The target was a DUF3240 domain-containing protein from Campylobacterales.

Target sequence: MRLSGMDIYFEIANKDTLVDLLLEEGYDDFYFFPCKRYSAGAFLISAEEQVSARRDFGLFRLFLHETEAIVLSAAIKRELKDKTIKIFVNELKEL

Starting antibody Fv, numbered sequentially along each chain: VH: QVQLVQSGAEVKKPGASVKVSCKASGYIFTRRVLNWMRQAPGQGLEWMGWIPAYIGEIKYADKFQGRVTFTLDTSISTAYMELSRLRSDDTAVYYCARMRISNMLFDYWGQGTLVTVSS VL: DVVMTQSPLSLPVTLGQPASISCRSSQSLSEDGADTFLHWYLQKPGQSPQLLIYKVSNRESGVPDRFSGSGSGTDFTLKISRVEAEDVGVYYCMQANYFPPTFGQGTKLEIK

In silico complex, binder last:
């Protein structure tokens, strides 16, 4: 039974929706990192493809129990099911 | 302000089904997860499963898989638990409760619904 | 499943005296610095269960400070420093560190 780090990568337009979900479920202490996602293939050649390759994203990082991570990830995936989102969980130990 | 109001007590014969309702108020129903618990006489509380009030995965405890069904009517902010093929050891008070995912706890409970199964 | 064992199952107490309720889990709930999801609920006569203490020792909003929780590993305790008439009811511990969440049998507190 373990402490987990949860990383949530999301399109910046969905930031407020995700914050509202987190607050409603009782998470009021987490980290936000603005970032850019590079997703272009090696052969992007148009301005539109270059714009889509460097989209504004955010990263939320939470520290929570693995049982919480299971339920919270399901809630986030359902709330943002039609949006680009990636959720990663890894086992941590706090020193 | 948050309330969960359950349907009234029921008496059933073995082999029948029962459907318990849980009407929610005081919060955005479609953004939370409801849970069902029961308590047989002289026993502890037992978790039966959860249902998100949004489109999501329903989870049933293994013991009840195949006999219990959770449903919703979001237009009236109401959740339902139906238990089929009732036996005398299904006699219990049945509760709905709202989950708070942070800390994995149940912050608001319905008043309970006594279901008695007797011949 | 994690088995939660409460003692005593019945607890008669004189008004104004302290009370103590024990809860023991079949598996440790205190590992690797992770939070311990050991919660206490009170069901007053004729009422729904209500949250009293979450994560071992945190009082829920509106819970009087005469209620306190403690413990680690497999052994947890709920204490009431001075029992009042409104404290009558059944007390449950619950763990949510492992699926499924599991409850103790309950401790019925009565004024004698």

Nothing here was measured; every structure and every effect on binding was predicted.

The first candidate combined heavy R100K and I101R in CDR-H3. Heavy R100 only grazed target E25, while heavy I101 hydrogen-bonded to E25 through its backbone and lay against target E25, Y27, V71 and L72. With the pair logged, predicted affinity for the target worsened sharply. No reliable bound structure emerged. Arginine probably fitted poorly into the largely nonpolar patch that isoleucine had occupied, although its effect could not be separated from that of the lysine.

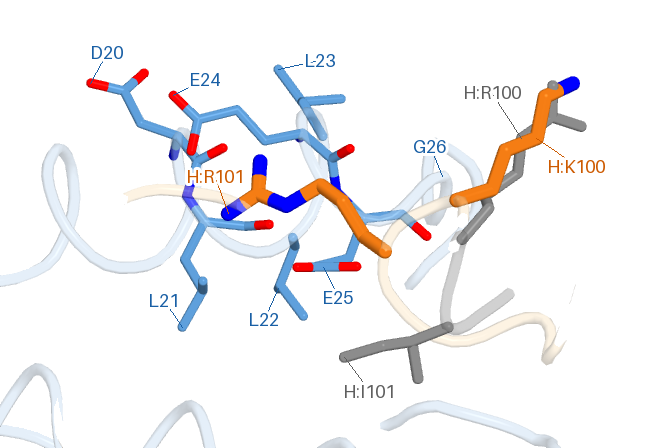
Heavy R100K and I101R overlaid on the earlier pose near target E24, E25 and G26, with old side chains gray, new ones orange and target residues blue. Only one of the repeated predictions is pictured each time, with dashes for its possible hydrogen bonds; the text follows the consensus of the predictions, so the two can differ.

The starting design remained the baseline for heavy N103D, at a CDR-H3 residue whose backbone hydrogen-bonded to target E68. Against the baseline, this variant lost heavily on predicted affinity. It could not be placed on the target with confidence. Aspartate is nearly the same shape as asparagine, so the likely cause was the negative charge introduced beside a target glutamate.

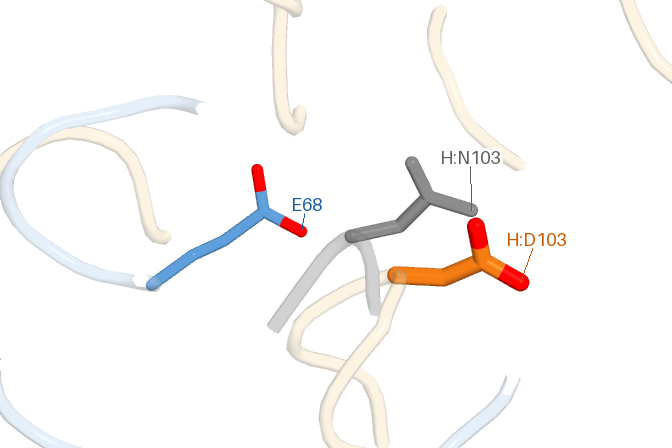
Heavy N103D overlaid on the earlier pose, beside target E68.

Heavy R32H replaced a CDR-H1 arginine that formed a salt bridge with target E25. Against the target, the variant was predicted to perform better than the baseline, and it was carried forward. The histidine hydrogen-bonded to E25 and rested against both target E24 and E25, while light N97 lost its contact with target M1. A compact polar ring seemed to fit this acidic pair better than a long, flexible arginine, even at the cost of a salt bridge.

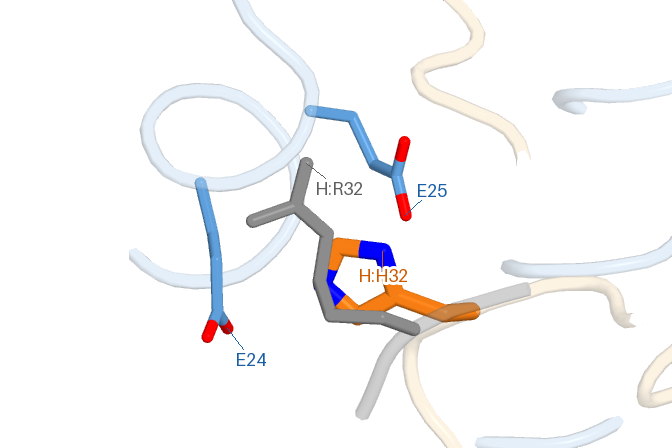
Heavy R32H with target E24 and E25.

Heavy I28N in CDR-H1 came together with heavy I55E in CDR-H2. The first isoleucine brushed target E24, and the second had no consistent contact. Following these mutations, predicted binding was enhanced, and both entered the baseline. Heavy N28 still only brushed E24, and heavy E55 just reached target A74. Elsewhere, heavy Y54 gained a hydrogen bond to the target V71 backbone and contact with target A75, and heavy R100 settled against target E25. Heavy T30 lost its hydrogen bond to target E79, and heavy V33 and M99 eased away from V71. The mutated residues' own contacts explained little, and neither could be credited alone.

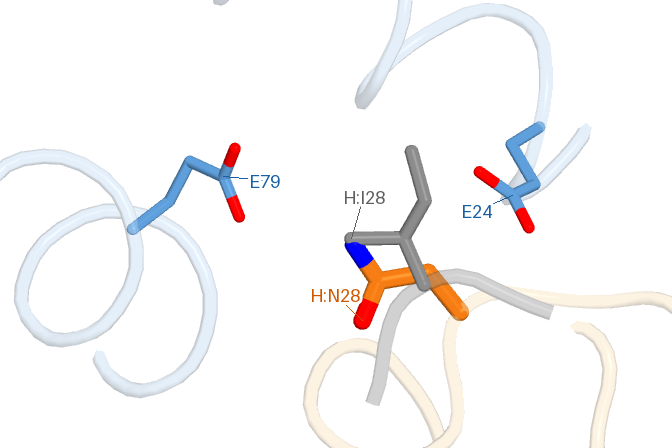
Heavy I28N with target E24 and E79.

The next candidate put arginines in CDR-H1 and CDR-L1, as heavy Y27R and light A34R. Both old residues were marginal to the interface, the tyrosine at target E24 and the alanine at target M1 and H65. For this pair, computed binding was much lower. Heavy R27 had no stable contact, and light R34 leaned on target L3. Heavy R98 gained bonds to target E24 and E25, but heavy H32 lost its hydrogen bonds to both and its packing against E24. Disturbing the histidine may have cost more than the new contacts returned.

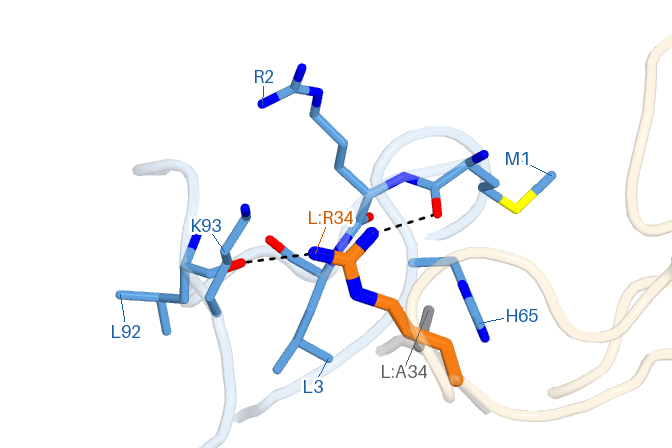
Light A34R near target M1, R2, L3 and H65.

Heavy R31N altered a CDR-H1 arginine that formed salt bridges with target D20, E24 and E79 and lay across target L21. Once R31N was logged, predicted affinity worsened by a wide margin. Asparagine touched L21 and hydrogen-bonded to E79, but the salt bridges were gone. This single mutation suggested that the acidic cluster needed a positive charge, for which a short neutral amide was a poor substitute.

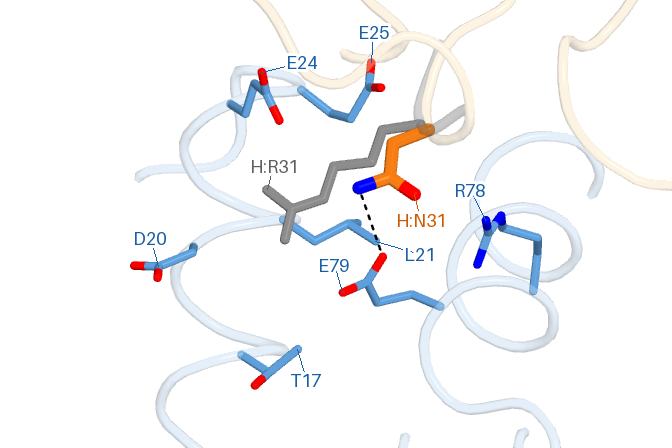
Heavy R31N among target D20, L21, E24 and E79.

Heavy R31K and E55K replaced the same bridging arginine and the glutamate at the edge of target A74. Against the baseline, the double lysine variant lost badly on modelled affinity. Its position on the target was left uncertain. Lysine kept the charge at heavy 31 but lacked the broad guanidinium group that can engage several carboxylates, and heavy K55 might have been repelled by target R78. Either or both could have been responsible.

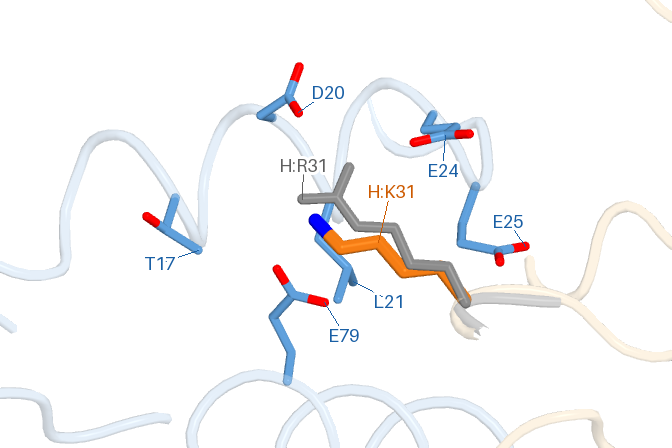
Heavy R31K overlaid on the earlier pose, near target D20, L21, E24 and E79.

Light A96G removed a methyl group from a CDR-L3 residue in faint contact with target M1. Against the target, the variant was expected to perform worse than the baseline. The glycine skimmed target T67. Heavy N28, E55 and M104 gained contacts with target E24, R78 and V71, respectively, while heavy Y54 lost its hydrogen bond to V71. These scattered shifts gave no clear explanation, though glycine may have loosened the loop.

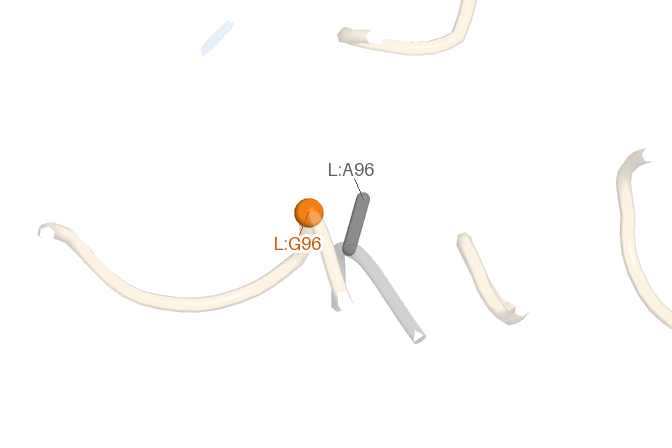
Light A96G, with no target residue close enough to be drawn.

Heavy H32F was paired with heavy I101Q. The histidine hydrogen-bonded to target E24 and E25, and the isoleucine sat among target E25, Y27, E68, V71 and L72. Following the two mutations, predicted binding was greatly reduced. There was no dependable complex to inspect. Phenylalanine could not supply the histidine's side-chain hydrogen bonds, and glutamine brought a polar amide to a largely hydrophobic patch, so both were plausible contributors.

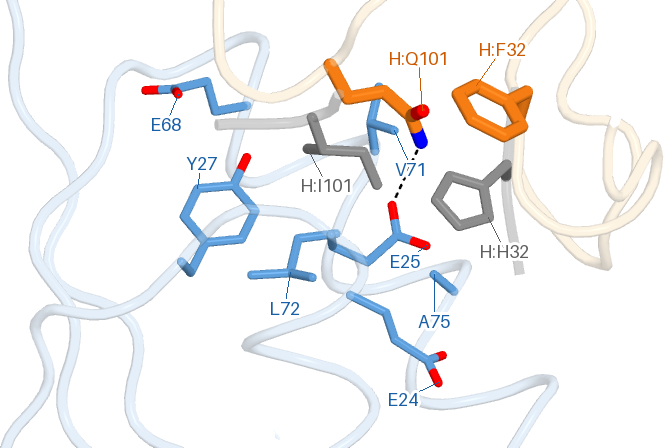
Heavy H32F and I101Q with target E24, E25, Y27, V71 and L72.

Heavy R31F put an aromatic ring in place of the arginine that bridged target D20, E24 and E79. For R31F, predicted binding was lower. The ring lay against all three acids and target L21, and heavy N28 gained hydrogen bonds and packing with E24. The loss was milder than with asparagine, perhaps because the larger side chain covered more of the site, but packing apparently did not make up for the missing charge.

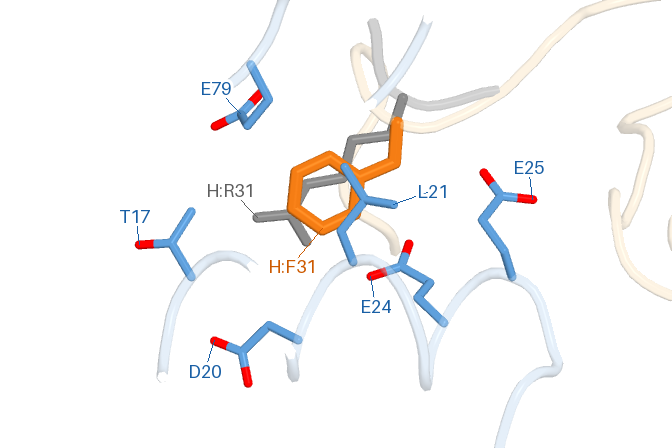
Heavy R31F among target D20, L21, E24 and E79.

Heavy R100Q and light A34D changed an arginine resting on target E25 and G26 and an alanine that scarcely reached target M1 and H65. With these logged, computed affinity worsened steeply. Heavy Q100 kept the same packing partners, while light D34 hydrogen-bonded to the target L3 backbone and met H65. The contacts did not account for the loss. Both mutations made the binder more negative, which may have been unfavorable against this acidic surface.

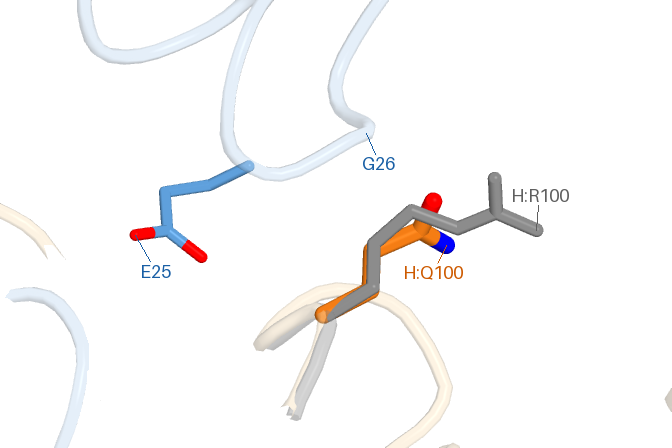
Heavy R100Q with target E25 and G26.

Heavy S102P and N103G changed adjacent CDR-H3 residues. The serine made a backbone-to-backbone hydrogen bond with target E25 and further hydrogen bonds to target G26 and Y27, and the asparagine's backbone bonded to target E68. Against the baseline, the candidate lost by a large margin on predicted affinity. No binding arrangement could be assigned with confidence. Proline lacks a backbone NH and restricts loop geometry, making it a likely disruptor of this network, though it was not tested alone.

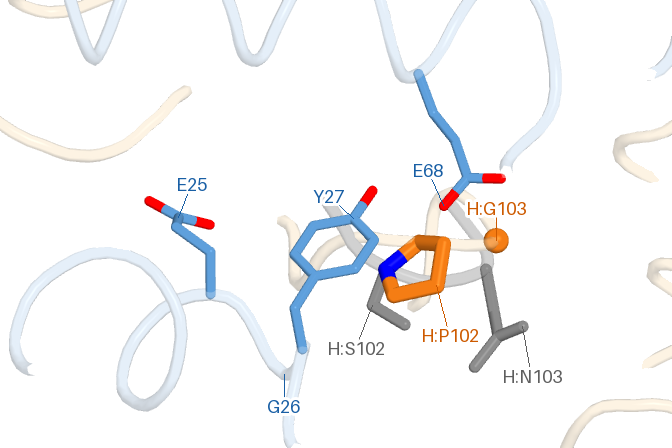
Heavy S102P and N103G overlaid on the earlier pose, near target E25, G26, Y27 and E68.

Heavy R31Y and E55L replaced the arginine engaging target D20, L21, E24 and E79 and the glutamate lightly touching target A74. Against the target, this candidate was predicted to perform worse than the baseline. Tyrosine covered the arginine's partners without salt bridges, and leucine found no lasting contact. Heavy N28 gained a backbone hydrogen bond to E24, and heavy V33 and M104 closed on target V71, but heavy Y54 lost its hydrogen bond and heavy R100 its packing. The result resembled R31F, again consistent with a need for charge pairing.

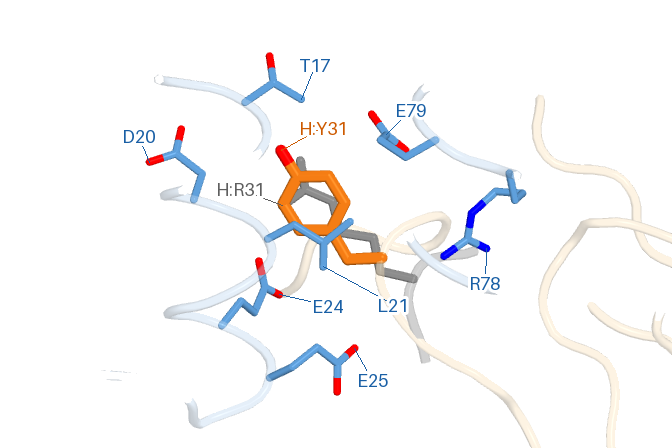
Heavy R31Y among target D20, L21, E24 and E79.

Heavy S102N was combined with light A34G. The serine bonded to target E25, G26 and Y27, whereas the alanine only skirted target M1 and H65. Following these mutations, modelled binding was reduced. Heavy N102 reproduced the serine's contacts, and light G34 retained just a glancing touch on M1. With so little changed, the cause was unclear; crowding by the larger asparagine and a more flexible CDR-L1 were both possible.

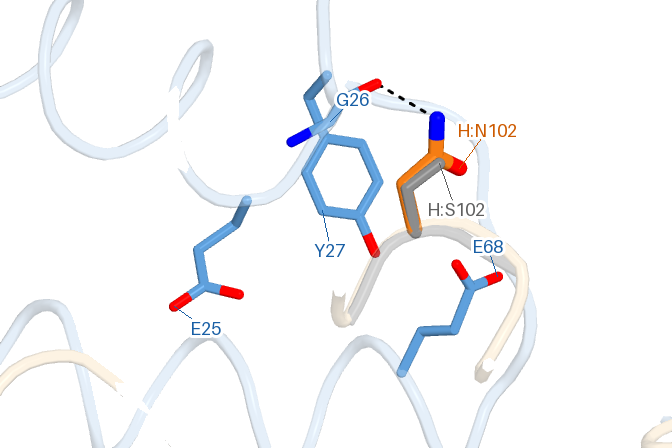
Heavy S102N with target E25, G26, Y27 and E68.

Heavy R98T in CDR-H3 and light A96G changed residues that had minimal contact with target E24 and M1, respectively. For this combination, predicted binding was far lower. The complex could not be modelled reliably. Light A96G alone had been less damaging, which suggested that heavy R98 mattered more than its contact implied, perhaps by supporting the loop or supplying positive charge near the target's acids.

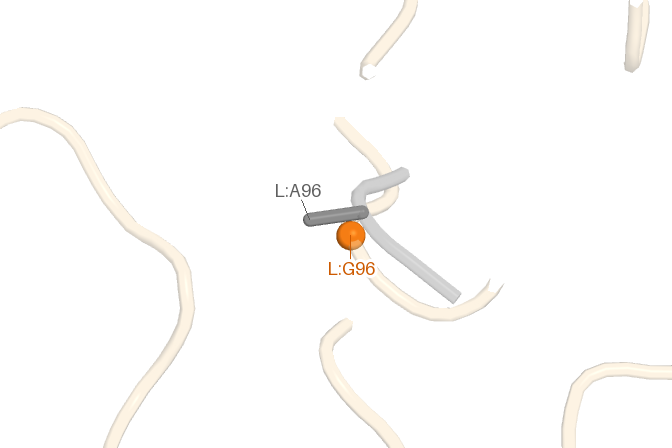
Light A96G overlaid on the earlier pose, with no target residue near enough to be drawn.

Heavy Y54T accompanied heavy N103I. The CDR-H2 tyrosine hydrogen-bonded to the target V71 backbone and lay along target A74, A75 and R78, while the asparagine's backbone held target E68. After the pair was logged, expected affinity worsened severely. No trustworthy placement was found. Threonine was probably too small to cover the helix as the ring had, and a branched isoleucine may have strained CDR-H3, but the two effects were not separable.

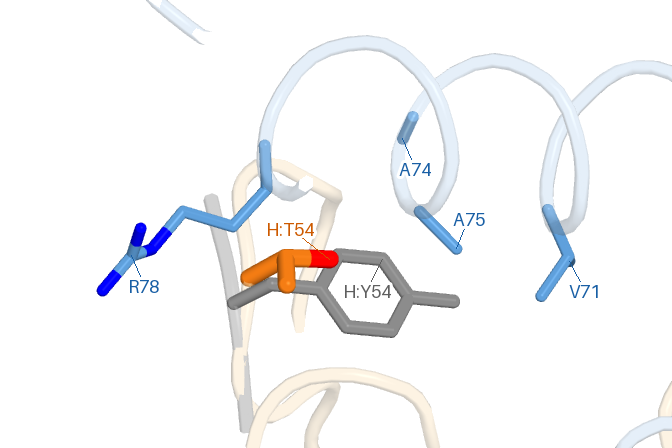
Heavy Y54T overlaid on the earlier pose, near target V71, A74, A75 and R78.

Heavy V33L in CDR-H1 and light D35P in CDR-L1 replaced a valine that grazed target V71 and an aspartate whose backbone hydrogen-bonded to target H65. Against the baseline, the variant lost on predicted affinity. Leucine packed against V71, and proline touched H65 without the hydrogen bond. Heavy N28, heavy M104 and light N97 gained contacts, while heavy I101 lost its contact with target E68. The added packing may not have repaid the lost bond, although neither mutation was isolated.

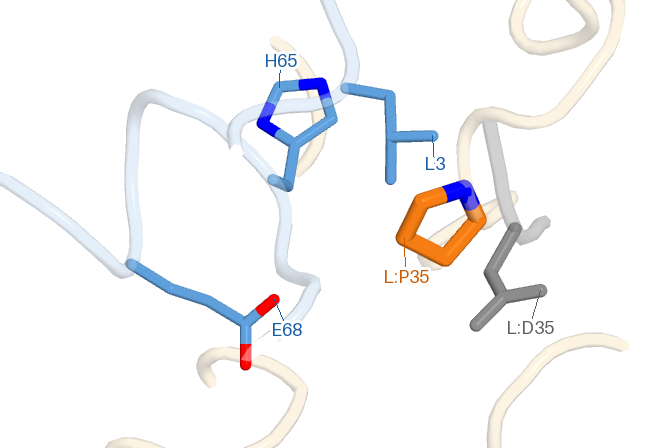
Light D35P with target L3, H65 and E68.

Heavy Y54F and N103G removed the hydroxyl from the tyrosine bonded to target V71 and the side chain from the asparagine whose backbone bonded to target E68. Against the target, the candidate was predicted to perform better than the baseline, and both mutations were kept. Heavy F54 lost the hydrogen bond but lay against target V71, A74, A75 and R78, and heavy G103 preserved the bond to E68. Heavy T30 gained contact with R78, and salt bridges formed from heavy E55 to R78 and from heavy R98 to target E24. The ring and the backbone therefore seemed to be the essential parts of these residues, though the gain belonged to the pair. The tolerance of glycine here also pointed toward proline as the problem in the heavy S102P and N103G candidate.

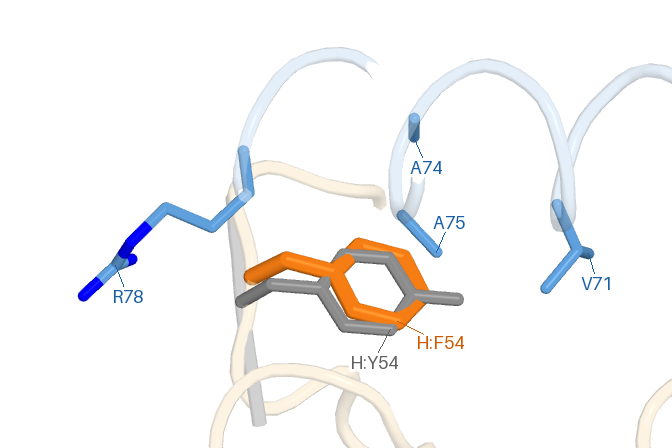
Heavy Y54F with target V71, A74, A75 and R78.

That candidate was the best of the series, carrying heavy I28N, R32H, Y54F, I55E and N103G with an unchanged light chain. It ranked far above the start in predicted binding, and its interface was modelled with confidence.

Final sequence: VH: QVQLVQSGAEVKKPGASVKVSCKASGYNFTRHVLNWMRQAPGQGLEWMGWIPAFEGEIKYADKFQGRVTFTLDTSISTAYMELSRLRSDDTAVYYCARMRISGMLFDYWGQGTLVTVSS VL: DVVMTQSPLSLPVTLGQPASISCRSSQSLSEDGADTFLHWYLQKPGQSPQLLIYKVSNRESGVPDRFSGSGSGTDFTLKISRVEAEDVGVYYCMQANYFPPTFGQGTKLEIK

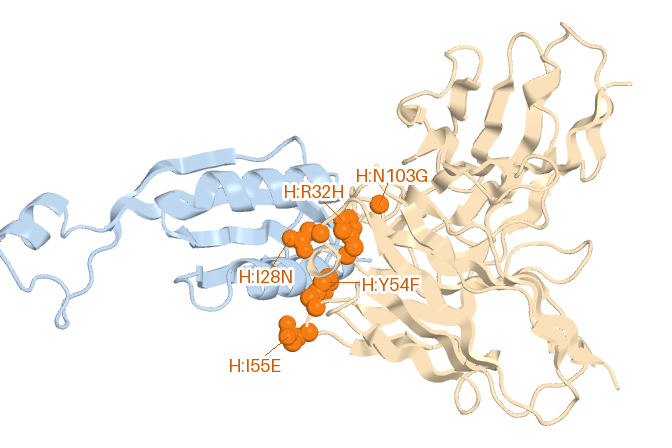
The whole final complex, with the target pale blue, the binder pale orange and side chains that differ from the start as orange spheres.

Overall, the predictions favored a binder that met this target's acids with positive or hydrogen-bonding groups and covered the neighboring helix with nonpolar ones. Arginine at heavy 31, bridging target D20, E24 and E79, outranked every replacement tried, while histidine was preferred at heavy 32, beside target E24 and E25. The favored nonpolar contacts were isoleucine at heavy 101, against target Y27, V71 and L72, and an aromatic ring at heavy 54, along target V71, A74, A75 and R78, with heavy E55 next to it pairing with R78.

In CDR-H3, the best design kept arginines at heavy 98 and 100 and small residues at heavy 102 and 103, whose backbones bonded to target E25 and E68. Heavy W50, heavy M104 and light F37 added packing but were never varied, and no candidate with a light-chain mutation improved on its baseline. The predictions argued most directly against a neutral residue at heavy 31, an acid at heavy 103 and glycine at light 96. On the weaker evidence of paired mutations, they also disfavored polar or charged residues at heavy 101, a small residue at heavy 54, and proline at heavy 102 or light 35, where the backbone itself engaged the target.